# A helical minibinder against a DUF6630 protein

The surface covered by the binder combined hydrophobic and aromatic side chains on the target's strands with neighbouring helices and loops rich in acidic residues. The target was a DUF6630 domain-containing protein from Planctomycetia, and the binder was a 64-residue miniprotein that approached it mainly through two helices. All complexes described here were modelled, and all binding outcomes were predicted from them, not measured.

Target sequence: MSDSFEDDETELVTQLAAIIFQNDPDCLSSLRQALGDWQAFCKSEDAAVDLLPKASPSAWEKLIVVGILHHRIVEAALDIRLHDLFDGLKTIAPAALADCPWDCLGDESKEYDREMYLESISRKLHFAGHGIVLLYKYSETLPIVILRLADIERLLEAAAELTQGEVVSLGD

Starting binder sequence: LFRLLYKIAEQIISRLARKPNEKSEERVKKFAKHAKEHHGESFLDYLFKENPELGKAIKKYWDQ

The predicted pose of the binder on its target:
């Protein structure tokens, strides 16, 4: 019989998603649908095809699409304008950060690339008990999530066996 | 981009050192293959310049 393309990391990705999505039942339900039948998911969520025009994405890639659709992940192109990256970070930031002066678009950012900017923001978030985590998928576009420091620790440990991508903390 | 790849290399080599098994080794091989295919020897040269021990560790898998 034919091989399954998603079975050996589907359970791991589901486990990681519980941390990344903070056990949000809407996000987790959406992920189960995407993992169960990607073609059907794309028909019900037509924006998914625009984000990931692949016939057979990995479980990790499906997690990232779901996160973007639910405004928990922002994806930064290599040449993203930092203003747009800032807007994306505001969108995905947990409510606990609403009054935190972590966000900045100063004149100094003209010399920053995407990664320098994110490192600067991550240092500021650290004082609010949060950090930036990258959900690397072997591409120039960069999926970003903002998590509490304790959740980052748990995520890094849980992702130790992940092969479809890399979880990277910018924290320190 | 090379700074991000540097962080990933550090992380996967550290994990391999702590848990030297087939899966950890395959993870390093996958990373090295991807980095070689997309960035060539420039990335490996960068690693050796920035952290010779990390460069040596990645080089072990660079041609595998």
């Amino acid at each position: 019989m034919s091989d399954s393309f998603e079975d050996d990391e589907t359970e791991l990705v589901t486990q990681l998603a519980a941390i990344i999505f903070q056990n949000d039942p809407d996000c987790l339900s959406s992920l189960r649908q995407a993992l169960g039948d990607w073609q059907a998911f794309c028909k019900s969520e037509d924006a998914a095809v625009d984000l990931l025009p692949k016939a057979s994405p990995s479980a990790w890639e499906k997690l990232i699409v779901v996160g973007i659709l639910h405004h928990r992940i922002v994806e930064a192109a290599l040449d993203i304008r930092l203003h747009d990256l800032f807007d994306g970070l505001k969108t995905i930031a947990p409510a606990a950060l609403a009054d935190c002066p972590w966000d900045c678009l100063g004149d100094e950012s003209k010399e920053y690339d995407r990664e320098m900017y994110l490192e600067s923001i991550s240092r500021k978030l650290h004082f609010a008990g949060h950090g930036i985590v990258l959900l690397y998928k072997y591409s120039e576009t960069l999926p970003i999530v903002i998590l509490r420091l304790a959740d980052i620790e748990r995520l890094l440990e849980a992702a130790a066996e992940l092969t479809q991508g890399e979880v990277v903390s910018l924290g320190d | 981009l090379f700074r991000l790849l540097y962080k990933i290399a550090e992380q996967i080599i550290s994990r391999l050192a702590r848990k030297p098994n087939e899966k950890s080794e395959e993870r390093v091989k996958k990373f090295a293959k991807h980095a070689k295919e997309h960035h060539g020897e420039s990335f490996l040269d960068y690693l050796f310049k920035e952290n010779p021990e990390l460069g040596k560790a990645i080089k072990k898998y660079w041609d595998q």

Each candidate was made from the best design so far and compared with it.

1. The first substitution was E26L, in the binder's second helix, where the glutamate had no steady contact with the target. E26L made for a better predicted binder and was carried forward. The leucine lay against target F5 and T163, and binder K23 shifted from T163 to F5. A nonpolar side chain probably covered this patch more favorably than a carboxylate, which is costly to strip of water.

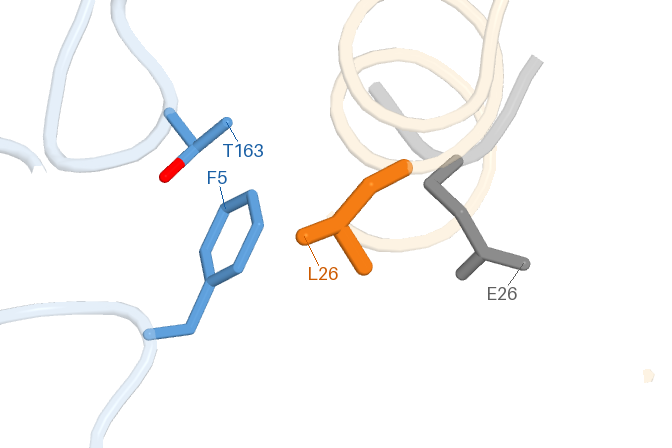
E26L beside target F5 and T163, with the old side chain gray, the new one orange and target residues blue. Throughout, dashed lines are the polar contacts of just the one model drawn; only those that persist from model to model count as bonds in the text.

2. L1Y changed the loop residue at the binder's N terminus, which had only grazed target R114 and E115. Bearing this substitution, the binder was predicted to bind less strongly, and leucine was retained. The tyrosine formed hydrogen bonds to target Y136 and the S139 backbone and rested on E140, but binder L4 lost touch with target V168. The new bonds may have come at the expense of neighbouring hydrophobic packing.

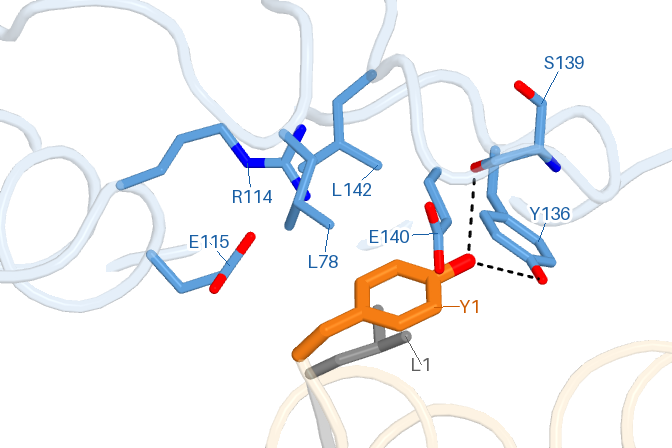
L1Y among target R114, E115, Y136, S139 and E140.

3. R15H replaced a first-helix arginine that formed a salt bridge with target E157 and leaned on A160. The substitution left predicted binding about the same and was not adopted. The histidine merely brushed A160, and the salt bridge was gone, suggesting that this ion pair had contributed little overall.

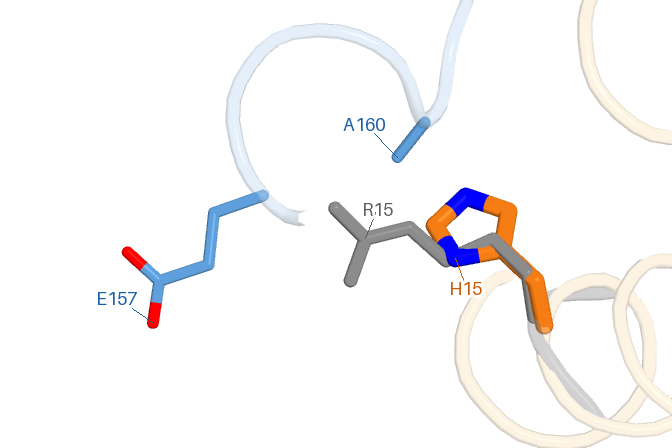
R15H near target E157 and A160.

4. L4W, I12D and R15Y came together in the first helix. Binder L4 had nestled against target L134, L142 and V168, I12 had skimmed E166, and R15 had met E157 and A160. Predicted binding fell sharply, and the set was dropped. The tryptophan spread onto target E115, L118, E119 and L170 but left V168, the tyrosine kept only A160, and the aspartate sat near the like charge of E166. Bulk and repulsion were both plausible causes, but they could not be separated.

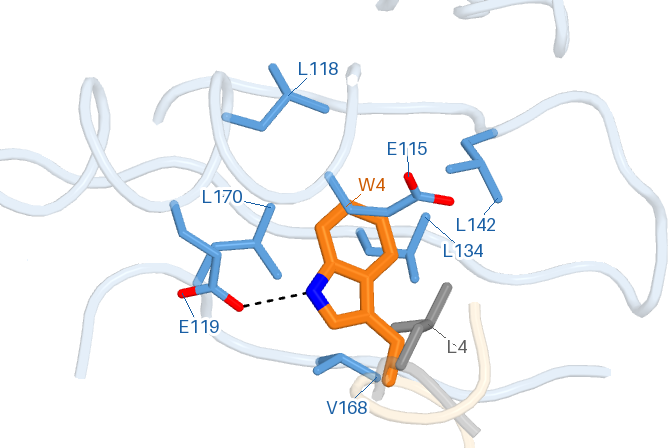
L4W among target E115, L118, E119, L134, L142, V168 and L170.

5. The next candidate combined R3V in the first helix with K30Y and H34L in the second. Binder R3 had grazed target M116, K30 and H34 had both lain against Y138, and K30 had hydrogen-bonded to the T163 backbone. The variant was expected to bind far less tightly and was set aside. The valine found no steady partner and the leucine stayed on Y138, while the tyrosine touched T163 without the hydrogen bond. Losing that bond and removing positive charge near an acidic surface may both have mattered.

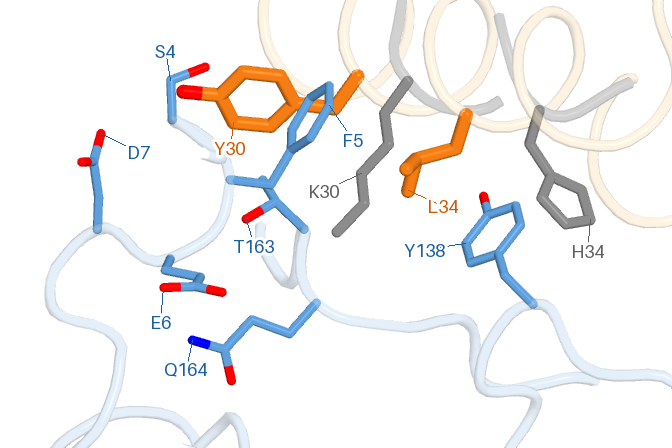
K30Y and H34L near target F5, Y138, T163 and Q164.

6. L1M was joined by F31L and H38R in the second helix. Binder L1 had lightly touched target R114 and E115, F31 had skimmed Y138, and H38 had lacked a steady contact. The modelled complex was tighter, and all three substitutions were carried forward. The methionine's backbone hydrogen-bonded to target E115, the leucine remained marginal at Y138, and the arginine formed a salt bridge with E140. That pairing suited the acidic loop, although no one substitution could be credited from this comparison.

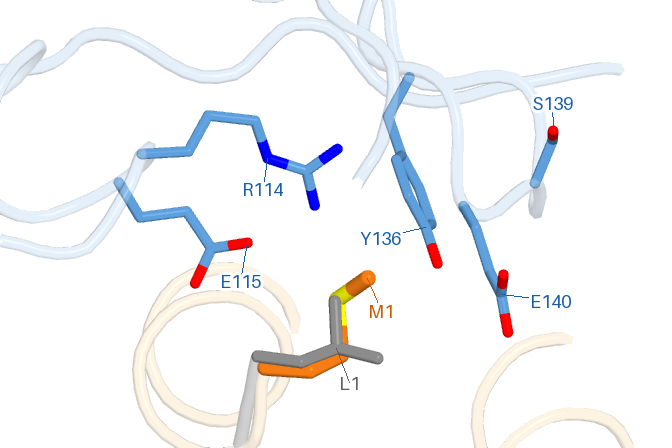
L1M near target R114, E115, Y136, S139 and E140.

7. R15E reversed the charge of the first-helix arginine that paired with target E157 and rested on A160. It made for a better predicted binder and was kept. The glutamate gave up the salt bridge and had only a glancing contact with A160, so the contacts did not explain the gain. As with histidine, the ion pair appeared dispensable.

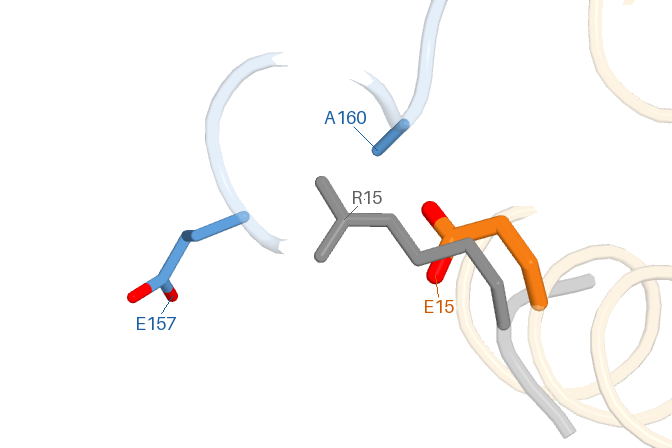
R15E near target E157 and A160.

8. L4I altered the first-helix leucine that now sat among target L134, Y136, L142 and V168. With this substitution the binder was predicted to bind less strongly, so leucine stayed. The isoleucine touched E115 but no longer reached V168, and binder Q11 lost a hydrogen bond to target E166. Since the two side chains are isomers, the site appeared sensitive to shape as well as hydrophobicity.

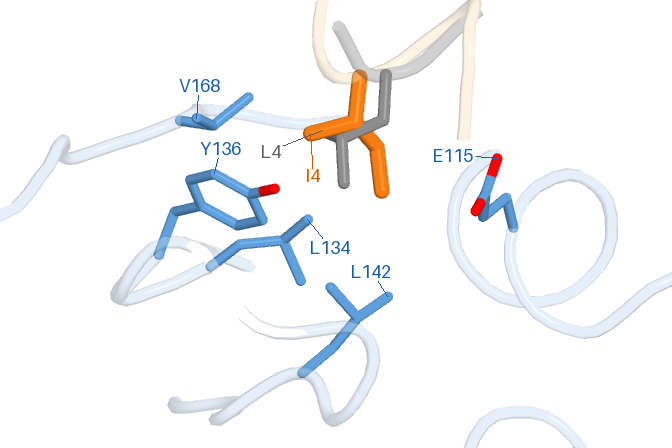
L4I among target E115, L134, Y136, L142 and V168.

9. I8W enlarged a first-helix residue lying against target Y136, E166 and V168. It greatly worsened predicted binding and was discarded. The tryptophan kept those partners and added Y138, but binder M1 and L4 both came away from target Y136, and L4 also left L142. The large ring probably displaced its neighbours from the hydrophobic surface.

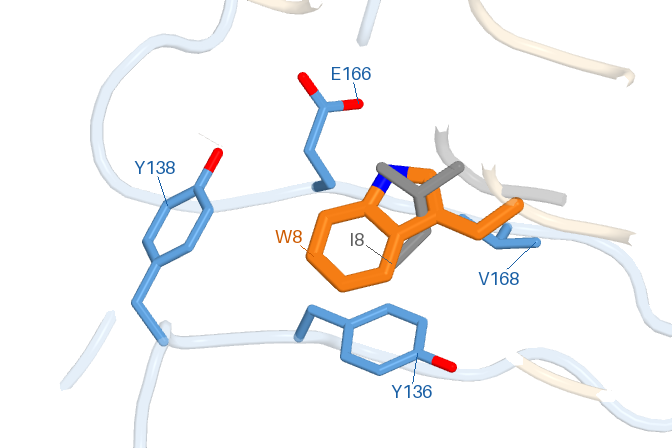
W8 of the I8W variant against target Y136, Y138, E166 and V168.

10. Q11A, K23R and R38N spanned both helices. Binder Q11 had hydrogen-bonded to target E166 and the V167 backbone, K23 had lain along E161 and T163, and R38 had rested on E140. Predicted binding dropped steeply, and none was kept. The new arginine gained a salt bridge to target E9 and a hydrogen bond to the E161 backbone, but the alanine and asparagine made no steady contacts. Binder R27 also lost its packing against target A160 and L162. Together, the losses presumably outweighed the gains.

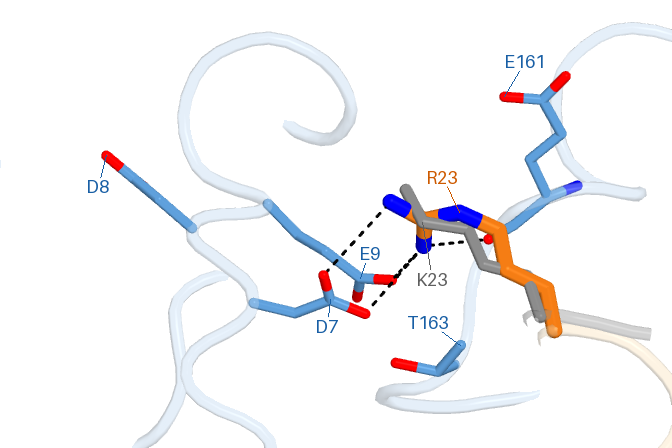
K23R near target D7, D8, E9, E161 and T163.

11. K7Q neutralized a first-helix lysine that formed a salt bridge with target E119 and lay across V168. The variant was expected to bind much less tightly and was rejected. The binder took up a different pose, with the glutamine against target F127. Lysine's combination of a charged tip and a nonpolar stem may have helped fix the original placement.

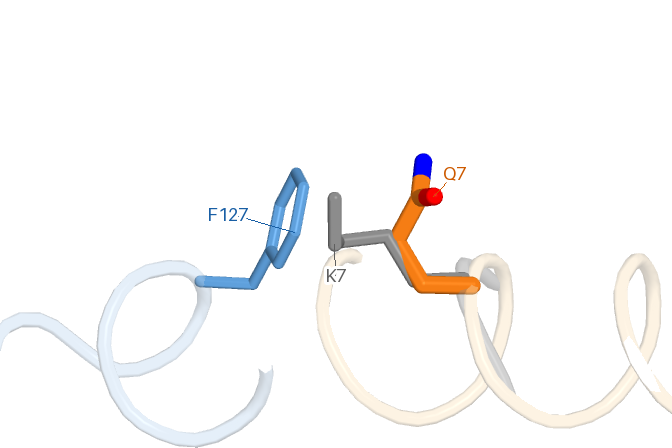
K7Q and target F127, with the old binder laid onto the new pose.

12. E22S, K30E and R38K all fell in the second helix. Binder E22 had brushed target F5, K30 had engaged Y138 and the T163 backbone, and R38 had touched E140. The modelled complex was less tight, and the set was not retained. The serine had no steady contact, while the new lysine formed a salt bridge with E140. The glutamate stayed on Y138 but lost the backbone hydrogen bond, one possible source of the decline.

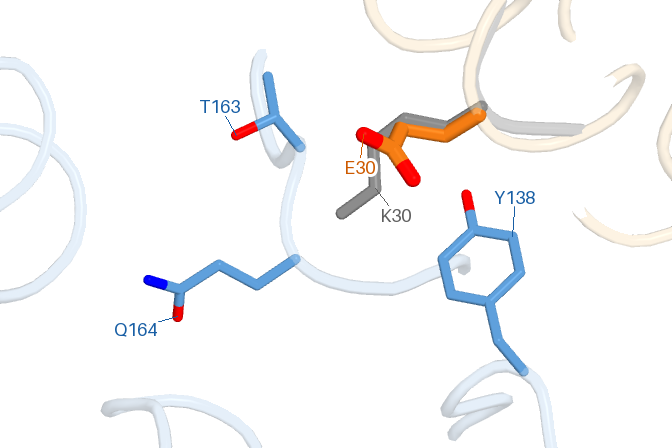
K30E near target Y138, T163 and Q164.

13. R3V was next tried alone, replacing the first-helix arginine that just reached target M116. It made for a worse predicted binder, and arginine remained. The valine had no steady contact, and binder Q11 lost its hydrogen bond to target E166. So light an original contact explained little, but the arginine may have offered longer-range attraction to nearby target D113 and E119.

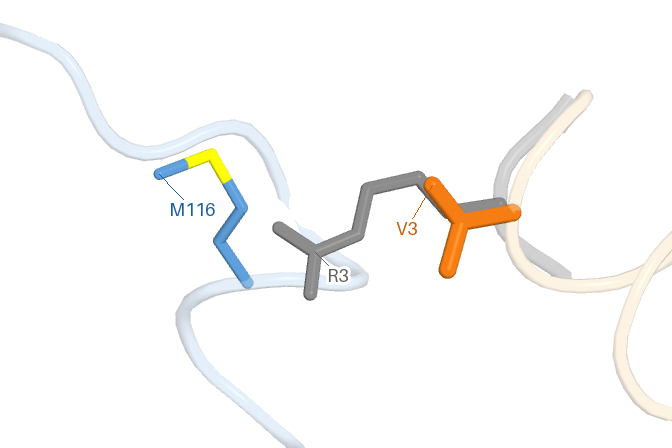
R3V near target M116.

14. R38V shortened the second-helix residue that rested on target E140. Bearing it, the binder was predicted to bind less strongly, and it was not adopted. The valine made no steady contact, and the bond between binder Q11 and target E166 was again absent. Reaching this acidic loop seemed to call for a long, basic side chain.

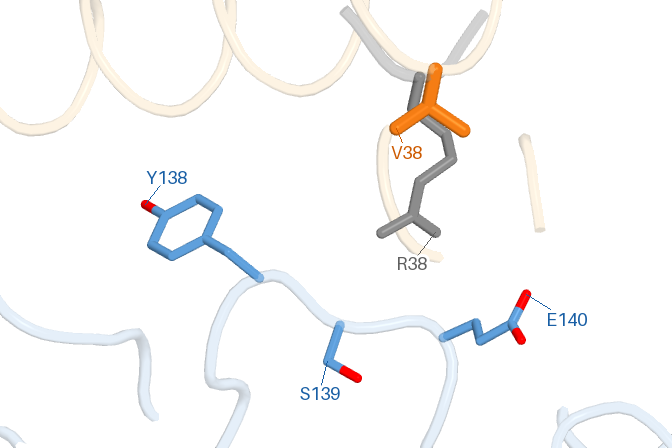
R38V near target Y138, S139 and E140.

15. K30E was tried alone, at the second-helix lysine that lay on target Y138 and hydrogen-bonded to the T163 backbone. It severely worsened predicted binding and was dropped. The glutamate kept Y138 but lost the backbone bond, and binder Q11 let go of target E166 and V167. A carboxylate cannot donate a hydrogen bond to a backbone carbonyl, and its charge probably suited this acidic surface poorly.

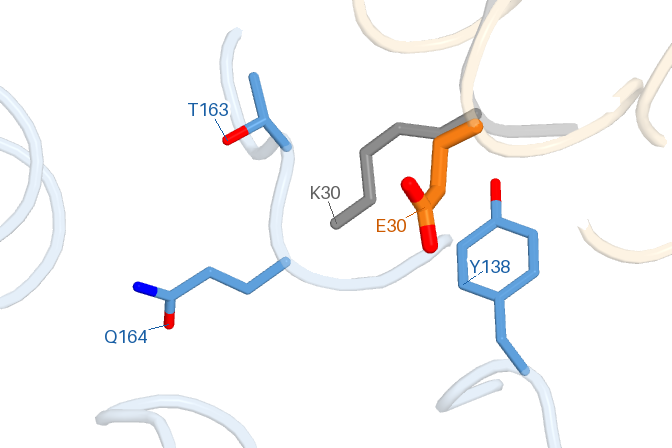
K30E beside target Y138, T163 and Q164.

16. R27Q replaced a second-helix arginine that formed a salt bridge with target E166, hydrogen-bonded to the A160 backbone and lay against A160, L162 and T163. Predicted binding fell drastically, and arginine was retained. The variant could not be placed reliably on the target, so its contacts were unknown. Shorter and uncharged, glutamine presumably could not sustain the same network.

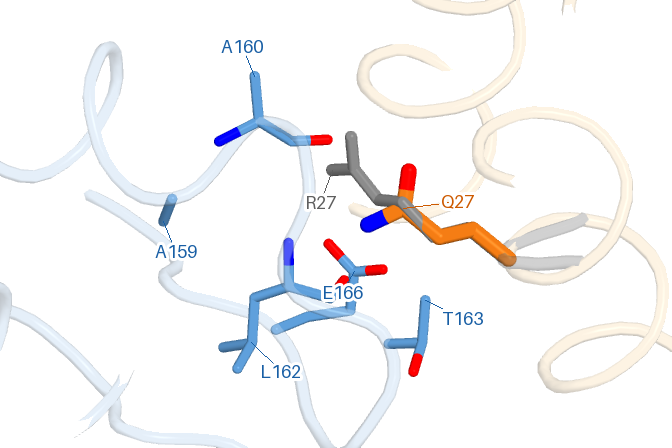
R27Q near target A160, L162, T163 and E166, with the variant laid onto the earlier design's pose.

17. L4Y and L5Q in the first helix accompanied R27E in the second. Binder L4 had occupied the patch formed by target L134, Y136, L142 and V168, L5 had touched Y136, and R27 had bridged the A160 backbone and E166. The variant was expected to bind far less tightly and was discarded. No dependable binding arrangement emerged. Negative charge facing E166 and more polar residues on the hydrophobic patch were plausible causes, though none was isolated.

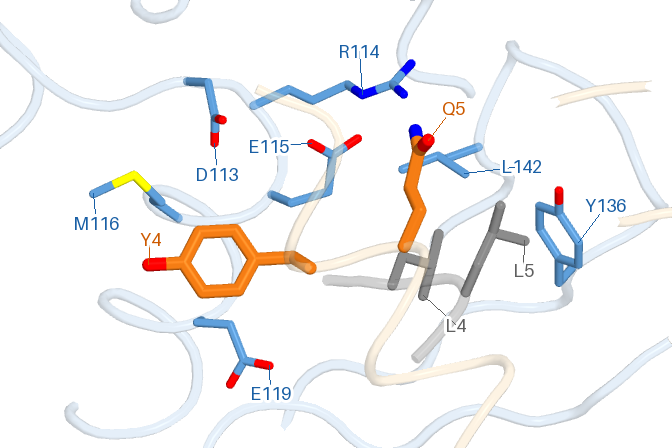
L4Y and L5Q near target E115, E119, Y136 and L142, with the variant laid onto the earlier design's pose.

The best design overall was candidate 7, carrying L1M, R15E, E26L, F31L and H38R. It was predicted to bind far better than the starting design, and its interface was modelled with confidence.

Final binder sequence: MFRLLYKIAEQIISELARKPNEKSELRVKKLAKHAKERHGESFLDYLFKENPELGKAIKKYWDQ

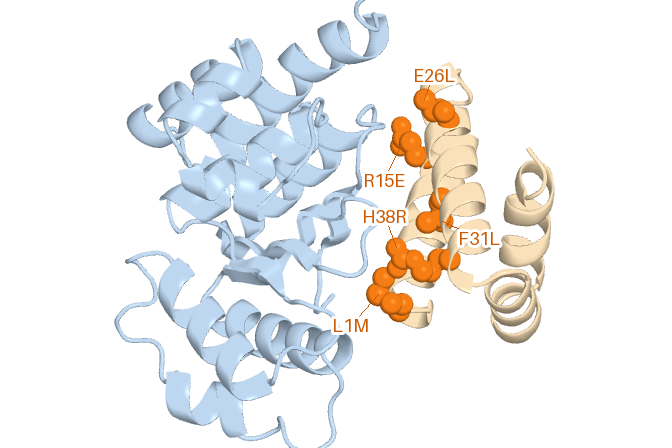
The final complex, with the target pale blue, the binder pale orange and side chains that differ from the start as orange spheres.

The predictions favored a closely fitted aliphatic face on the first helix, with binder L4 and I8 covering target L134, Y136, L142 and V168. They also favored leucine at binder position 26, against target F5 and T163. Around these contacts, they preferred long basic side chains on the binder: K7 for target E119, R27 for E166 and the A160 backbone, K30 for Y138 and the T163 backbone, R38 for E140, and R3 at the margin. Binder Q11, bonded to target E166 and V167, and H34, beside Y136 and Y138, completed the interface, although neither was tested alone.

The predictions disfavored tyrosine at binder position 1, isoleucine at 4, tryptophan at 8, and removal of positive charge at 3, 7, 27, 30 or 38. Position 15 was the exception, where glutamate was preferred to arginine despite the loss of a salt bridge.